The target is a bacterial LicD family protein.

Target sequence: MIPELIEIARSPWPILPAGIHRADFAAVERRFASNKKRRELFGGLIEASRILNRAGCQHLFLDGSFVTKKPIPNDYDVCWDPHGVDRQLMDPVFFDFRNNRAAQKERFGGEFFPSTSQASPFGPSFLEFFQIEKSSGKQKGIIKVQLDADSLLS

Starting antibody Fv, with its heavy chain (HC) and light chain (LC) each numbered sequentially: VH: QVQLVQSGAEVKKPGSSVKVSCKASGYTFTSYGISWVRQAPGQGLEYLGYIDILPDMKNYNDKFKGRVTITADKSTSTAYMELSSLRSEDTAVYYCARTHDYGGGLAIDVWGQGTMVTVSS VL: DVVMTQSPLSLPVTLGQPASISCRSSQSSLDANGDPNLYWFQQRPGQSPRRLIYKVSNRDSGVPDRFSGSGSGTDFTLKISRVEAEDVGVYYCMQSDIFSITFGQGTKLEIK

In silico complex, binder last:
Amino acid sequence: MIPELIEIARSPWPILPAGIHRADFAAVERRFASNKKRRELFGGLIEASRILNRAGCQHLFLDGSFVTKKPIPNDYDVCWDPHGVDRQLMDPVFFDFRNNRAAQKERFGGEFFPSTSQASPFGPSFLEFFQIEKSSGKQKGIIKVQLDADSLLS
Amino acid sequence: QVQLVQSGAEVKKPGSSVKVSCKASGYTFTSYGISWVRQAPGQGLEYLGYIDILPDMKNYNDKFKGRVTITADKSTSTAYMELSSLRSEDTAVYYCARTHDYGGGLAIDVWGQGTMVTVSS
Amino acid sequence: DVVMTQSPLSLPVTLGQPASISCRSSQSSLDANGDPNLYWFQQRPGQSPRRLIYKVSNRDSGVPDRFSGSGSGTDFTLKISRVEAEDVGVYYCMQSDIFSITFGQGTKLEIK
Repeated sequence: MIPELIEIARSPWPILPAGIHRADFAAVERRFASNKKRRELFGGLIEASRILNRAGCQHLFLDGSFVTKKPIPNDYDVCWDPHGVDRQLMDPVFFDFRNNRAAQKERFGGEFFPSTSQASPFGPSFLEFFQIEKSSGKQKGIIKVQLDADSLLS
Repeated sequence: QVQLVQSGAEVKKPGSSVKVSCKASGYTFTSYGISWVRQAPGQGLEYLGYIDILPDMKNYNDKFKGRVTITADKSTSTAYMELSSLRSEDTAVYYCARTHDYGGGLAIDVWGQGTMVTVSS
Repeated sequence: DVVMTQSPLSLPVTLGQPASISCRSSQSSLDANGDPNLYWFQQRPGQSPRRLIYKVSNRDSGVPDRFSGSGSGTDFTLKISRVEAEDVGVYYCMQSDIFSITFGQGTKLEIK
């Protein structure tokens, strides 16, 4: 269940409270796909998630301004779980990090990171990194979506 | 000091299996993975597979799929590689190597001393 | 499948002279910071491999500054500015992604 968004100091928009919050894509759509821009981003997210799931990805973590109260978010961030993924079935775009992931943004509207990889030398994983609110350094929430049998991915 | 200490040399007959151990010390075992790499006499390095201790994720070189099994025991900080259906071509030094996923790519930093496996009839 | 091609495979060098080893990858691989997943290892006679360079150009701790790495895309180079007797051995490039590791064939460096 996706909790109510909360206000924190120095964040211009309400955000998810700290924790990993489980939801399906139907719940994500109801909460966050409320206008034309957000529906476009959600459509790209669904397309990318189908490709990841076909490659064996079992779940992902959704973050970024898309899961905030920002009226017109620019993009979304996804940490995908590499466990169970068959490298040969993966679309190469998910490894294309050139130009701040420009190819990923152009194709799907979001940025994609393997959840378990260290974001910097001896630093946090991407999953941990995306649970830190940038301006305050405080913990923020992230949405976990189980991809297998999700009603919107069939 | 980071160390990977491997089990001793083995002589095996064709068709049998070998299991090589790799005991880690000097770091938090569950914070890294272990890769296995072999080197036949006079030849280059050949990747066999990788285990990430947490989460328990495994990847194998397709060339060895079905013959290689990589496992780990967190309570003893030890990784294992088992190669089955041995042939004379499997005669090699087998290395374990500490590996971490840095920025979306596997990075080897520390190697074990190697274990010679000889397959002869 | 990624193929890593090293050149030359055998490199006899006069002591004190420079050496250069080329590594070409069939496919580019970058990390999330835009850095290539490219590494160099040295294996002295009778020893385990040792990492020299990570992420193209970063020397590991204890590696002399006469070793340098460069390159981008699919073409990479390891240079030794002045070869010393202790540099004898086989040098390997390596490329990776989160699922796999590929080594070059190796370059055997010898003092002539």

All structures and outcomes here are computed predictions, and real binding may differ.

## Variant 1: LC D31->P

Does LC D31->P, in CDR-L1, push predicted affinity up or down?

Down, so the starting design remains the parent. The aspartate only grazes target F97, yet with proline the binder has no reliable pose. Proline removes a charge and restricts the backbone, either of which could unsettle the loop.

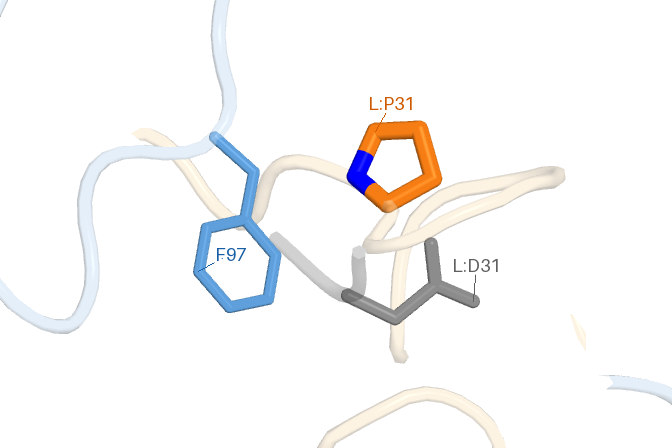
LC D31->P, with the old side chain in gray, the new one in orange and target F97 in blue. Here and below, any dashes link polar atoms that lie close in one sampled model; only those that persist from model to model count as bonds in the text.

## Variant 2: LC N33->D

How is binding affected by LC N33->D, in the same loop?

Negatively, the prediction says. The asparagine just brushes target A119, and the variant cannot be placed with confidence. Aspartate has nearly the same shape, so the added charge or the lost hydrogen-bond donor may be responsible.

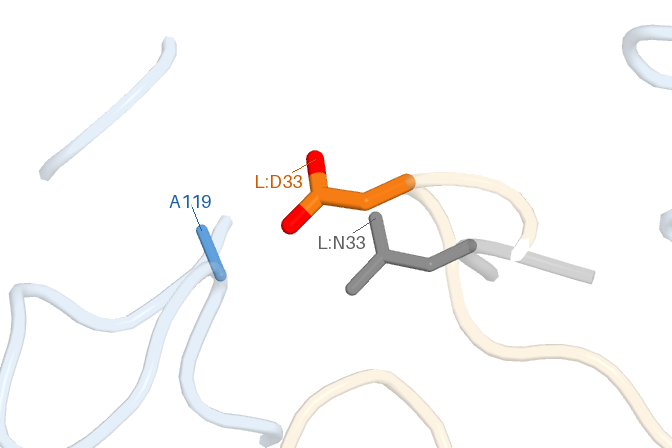
LC N33->D beside target A119.

## Variant 3: HC D101->E

HC D101->E, in CDR-H3: good idea or bad idea for binding?

Bad idea; predicted binding drops. The aspartate hydrogen-bonds to target S117 and rests against it, while its backbone pairs with that of target Q118. The variant's pose is uncertain, but glutamate keeps the charge, which suggests that its extra length fits poorly.

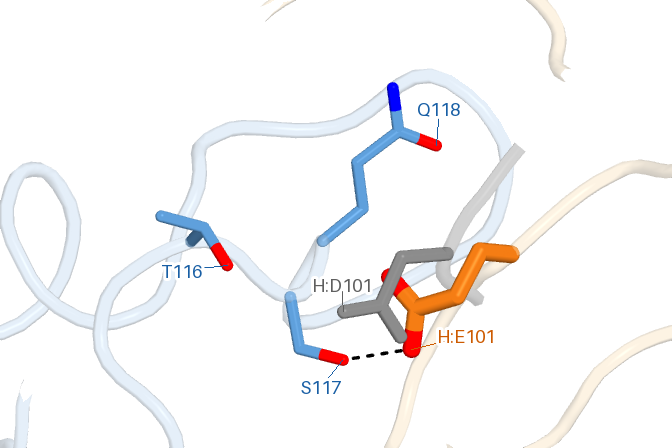
HC D101->E with target T116, S117 and Q118.

## Variant 4: LC F99->R

Is the CDR-L3 variant LC F99->R better, worse or the same as the parent?

Far worse, as modelled. The phenylalanine nestles among target W80, P82, V85, R87 and F95, and no dependable pose emerges with arginine. A positive charge probably sits badly in this largely hydrophobic patch, especially beside target R87.

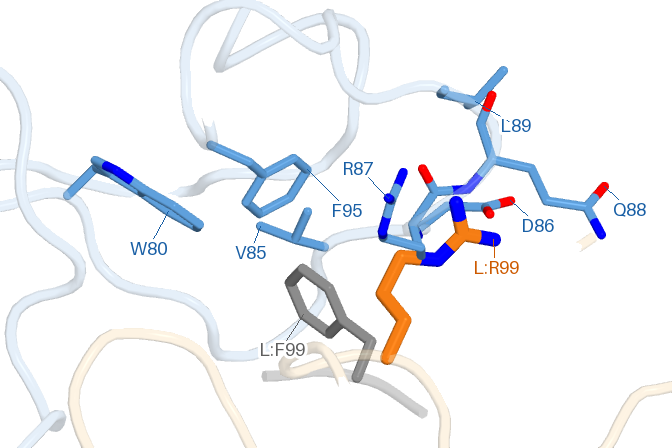
LC F99->R laid onto the parent's pose, with target W80, V85, R87, F95 and their neighbors.

## Variant 5: LC D97->G

Would you expect LC D97->G, also in CDR-L3, to move affinity up or down?

Down, and steeply, in the prediction. The aspartate lies against target R87 and forms a salt bridge with it. Glycine cannot make that bridge and may also loosen the loop, though the variant's pose is too uncertain to separate these effects.

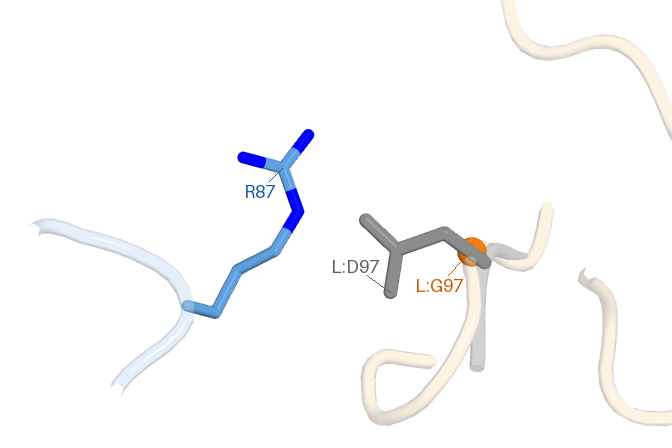
LC D97->G laid onto the parent's pose, with target R87.

## Variant 6: LC A32->G

What does LC A32->G, in CDR-L1, do to binding?

It is predicted to weaken it greatly. The alanine tucks against target F97, F113 and F126, and its backbone hydrogen-bonds to target R101. With glycine, no clear binding position is found. Even one methyl group may matter when it fills space among aromatic rings or steadies a loop.

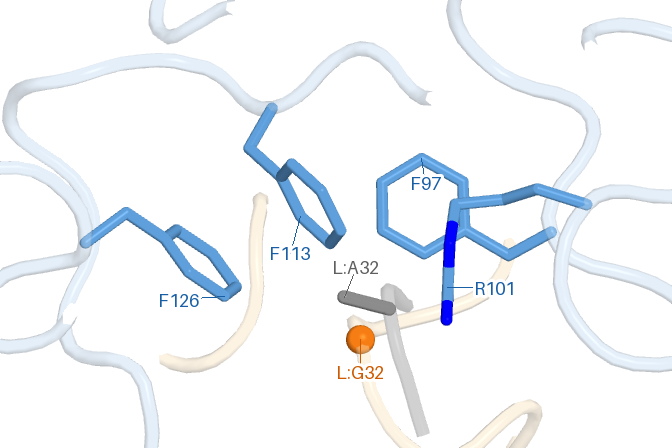
LC A32->G with target F97, R101, F113 and F126.

## Variant 7: LC N33->V

Is LC N33->V a good idea or a bad one?

A bad one; expected binding falls sharply. The asparagine's faint contact with target A119 does not explain so large a loss, and the variant has no trustworthy pose. Valine branches close to the backbone and may distort CDR-L1.

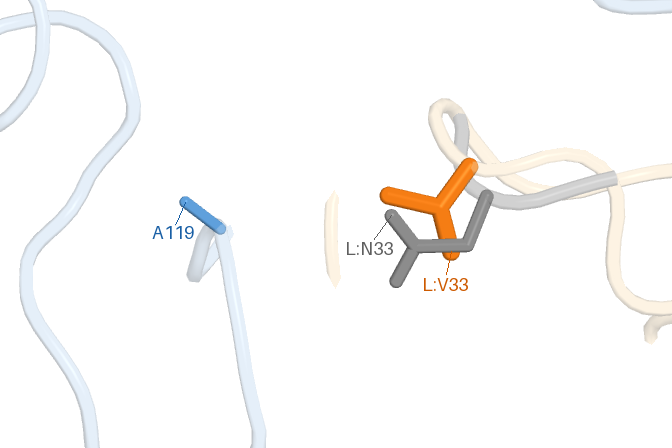
LC N33->V laid onto the parent's pose, with target A119.

## Variant 8: LC L30->V

Does the CDR-L1 variant LC L30->V bind better than the parent, worse or the same?

Better, by prediction, and it becomes the new parent. Leucine leans on target R98, whereas valine meets both F97 and R98. Elsewhere, HC P55 gains contact with target H83. The shorter hydrophobic side chain may let the loop settle more snugly.

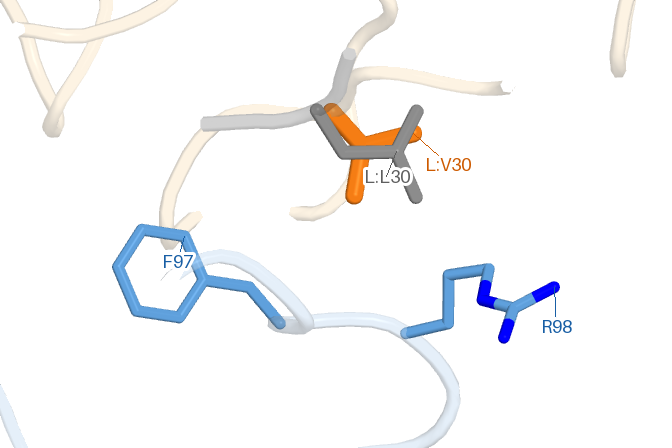
LC L30->V with target F97 and R98.

## Variant 9: HC G104->H

Which way does HC G104->H, in CDR-H3, push affinity?

Far down, as computed. The glycine skims target F97, P114 and S117, and the histidine variant cannot be positioned reliably. There is probably too little room for a ring, or the loop may need glycine's backbone freedom.

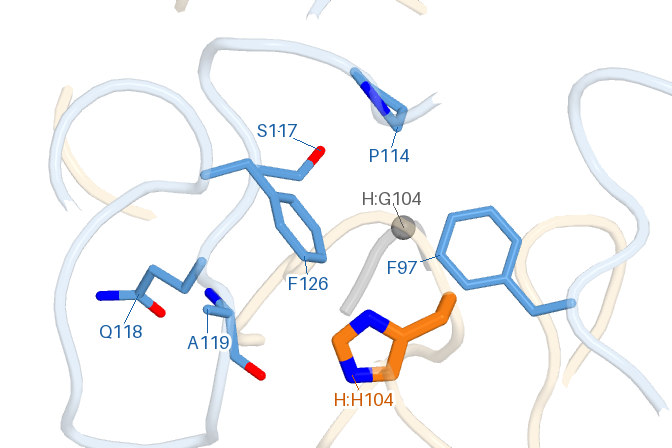
HC G104->H with target F97, P114, S117, Q118, A119 and F126.

## Variant 10: LC A32->G

How is binding affected by LC A32->G now that the parent carries LC V30?

Very negatively, in the prediction. In this parent the alanine sits against target F97 and F126, and glycine again leaves the pose unresolved. A large loss in both backgrounds strengthens the case for the methyl group.

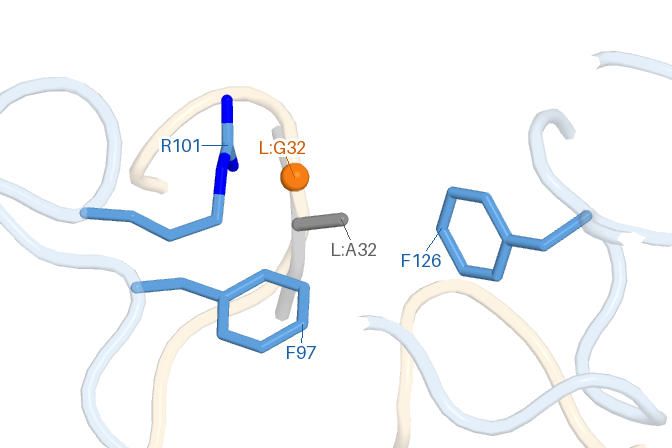
LC A32->G with target F97, R101 and F126.

## Variant 11: LC N33->L

LC N33->L: good move or bad move for binding?

Bad move; modelled affinity falls. Leucine gives up the light touch on target A119 and finds no lasting contact instead. Since aspartate, valine and leucine all do worse, the asparagine may serve mainly to support the shape of CDR-L1.

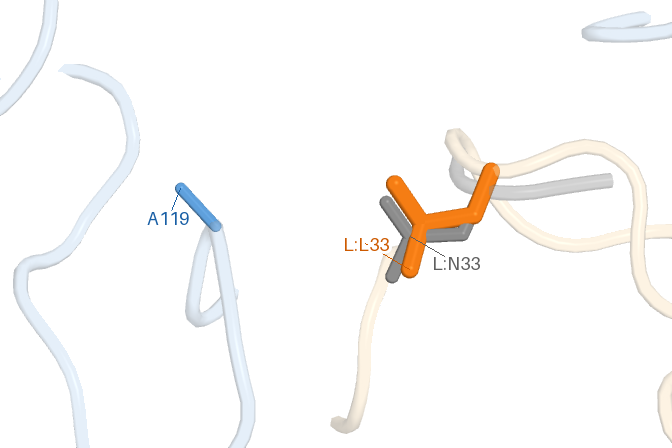
LC N33->L beside target A119.

## Variant 12: HC D101->S

Is HC D101->S better, worse or the same as the parent for binding?

Much worse, as predicted. Serine keeps a hydrogen bond to target S117 and the backbone bond to Q118, but no longer packs against S117. HC H100 picks up contact with target Q118. Taken with the glutamate result, this suggests that side-chain length matters here.

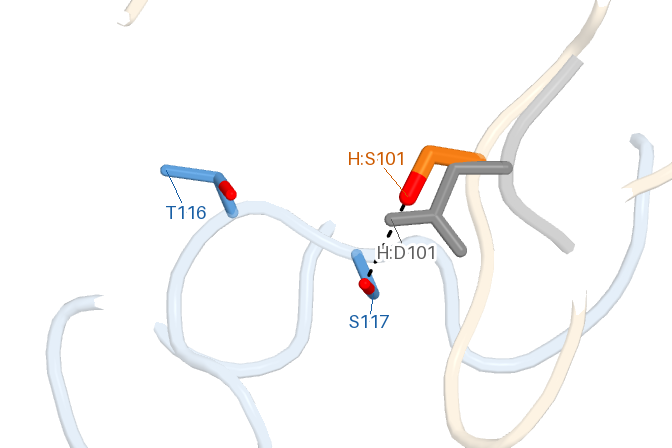
HC D101->S with target T116 and S117.

## Variant 13: HC P55->S

In your view, does HC P55->S, in CDR-H2, send affinity up or down?

Up, in the prediction, and the replacement joins LC V30 in the parent. The proline rests on target H83, while serine makes no consistent target contact, so the contacts do not explain the gain. Removing proline's constraint may let the loop relax.

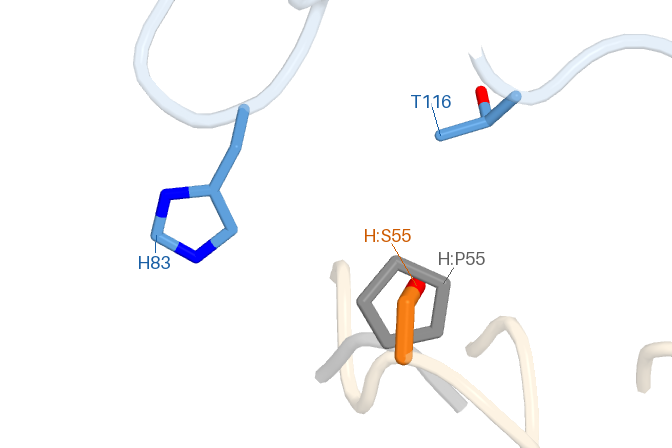
HC P55->S with target H83 and T116.

## Variant 14: LC D97->W

How does binding respond to LC D97->W?

It is predicted to change very little, and the parent keeps aspartate. Tryptophan trades the salt bridge with target R87 for packing against target P92 and F95. That may offset the lost bridge in a way glycine could not.

Other contacts shift too. HC G103 swaps its backbone bond with target Q118 for one with S117, LC I98 reaches target R87, and LC F99 reaches target P114. HC Y102 loses target S120, and LC A32 loses target F113.

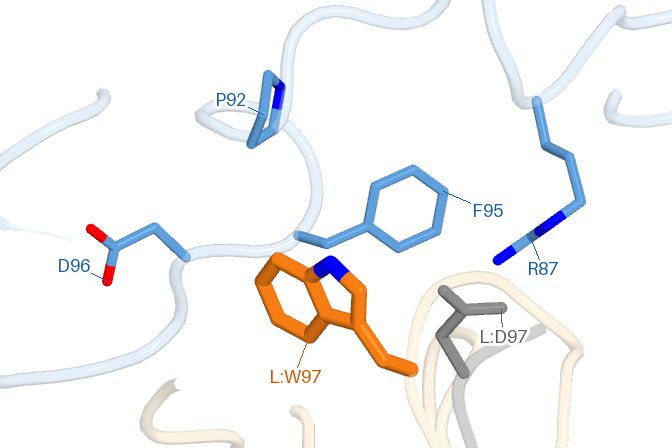
LC D97->W with target R87, P92, F95 and D96.

## Variant 15: HC D101->N

HC D101->N: good idea or bad idea?

Good idea; predicted affinity rises, and the replacement is carried forward. Asparagine keeps aspartate's hydrogen bond and packing with target S117, along with the backbone bond to Q118. Next door, HC H100 gains a hydrogen bond to target Q118, while HC Y102 adds a backbone bond to target S117 and contact with A119. A neutral group of aspartate's size seems to seat CDR-H3 better.

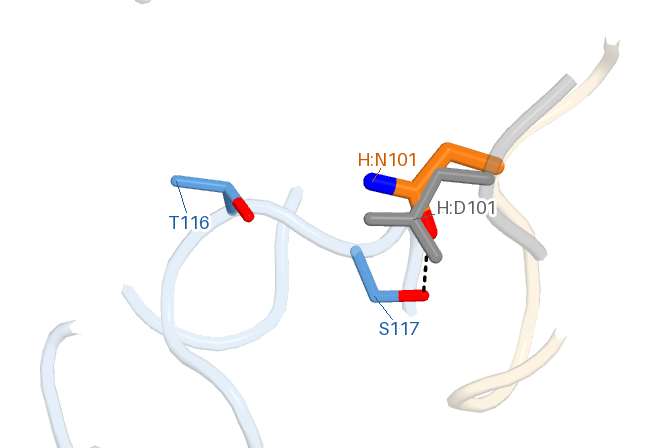
HC D101->N with target T116 and S117.

## Variant 16: HC H100->L

Compared with the parent, is the CDR-H3 variant HC H100->L better, worse or the same?

About the same in predicted binding, so histidine stays. It hydrogen-bonds to target Q118 and lies against P121, whereas leucine only grazes Q118. New contacts may compensate: the backbone of HC S31 bonds to target Q118, and HC Y32 meets target F122.

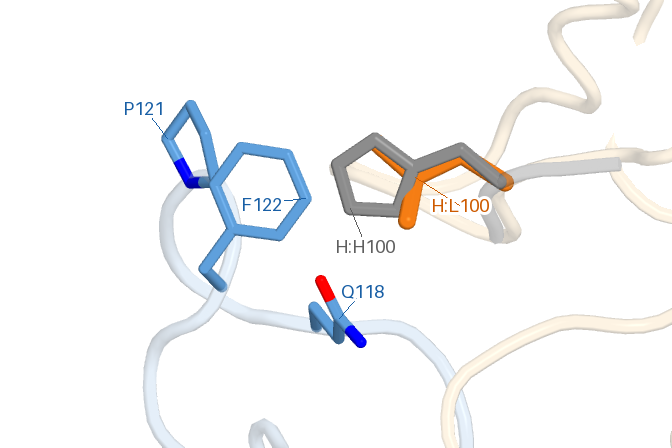
HC H100->L with target Q118, P121 and F122.

## Variant 17: LC D35->K

Does LC D35->K, in CDR-L1, push affinity up or down?

Neither direction, the prediction suggests, and the parent is unchanged. Neither side chain keeps in contact with the target, which probably explains why reversing the charge matters little.

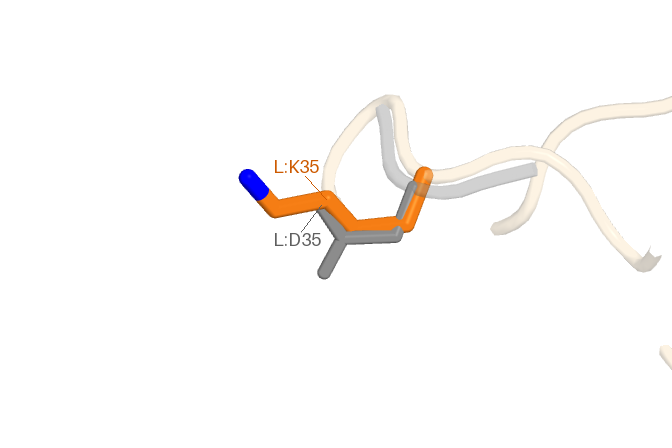
LC D35->K, with no target residue near enough to draw.

## The final design and what the target wants

The best design is variant 15, carrying LC L30->V / HC P55->S / HC D101->N. It is predicted to bind far better than the start, and its interface is modelled with confidence.

Final sequence: VH: QVQLVQSGAEVKKPGSSVKVSCKASGYTFTSYGISWVRQAPGQGLEYLGYIDILSDMKNYNDKFKGRVTITADKSTSTAYMELSSLRSEDTAVYYCARTHNYGGGLAIDVWGQGTMVTVSS VL: DVVMTQSPLSLPVTLGQPASISCRSSQSSVDANGDPNLYWFQQRPGQSPRRLIYKVSNRDSGVPDRFSGSGSGTDFTLKISRVEAEDVGVYYCMQSDIFSITFGQGTKLEIK

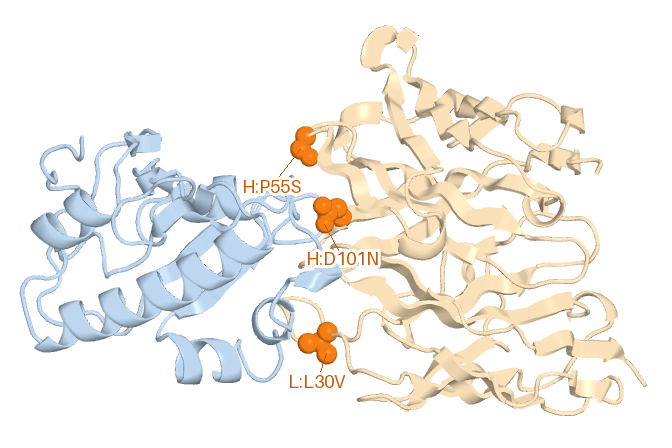
The final complex, with the target in pale blue, the binder in pale orange and the replaced side chains as orange spheres.

On the light chain, the predictions favor well-fitted hydrophobic side chains. In CDR-L3, aromatic LC F99 covers the patch around target W80 and F95, with LC I98 packing alongside. LC D97 pairs with target R87, though tryptophan does about as well through other contacts. In CDR-L1, compact residues are preferred: LC V30 against target F97 and R98, and LC A32 against target F126.

On the heavy chain, they favor a CDR-H3 that hydrogen-bonds along target S117 and Q118, with a neutral amide at HC 101 and glycine at HC 104. HC Y102 extends this contact over target A119 to P121. Serine is preferred to proline at HC 55, while HC 100 tolerates leucine and LC 35 tolerates lysine.

The predictions argue against arginine at LC 99, glycine at LC 32 or LC 97, histidine's bulk at HC 104, and a longer or shorter side chain at HC 101. They also favor keeping LC D31 and LC N33, where every replacement tried lowers expected binding even though both residues scarcely reach the target.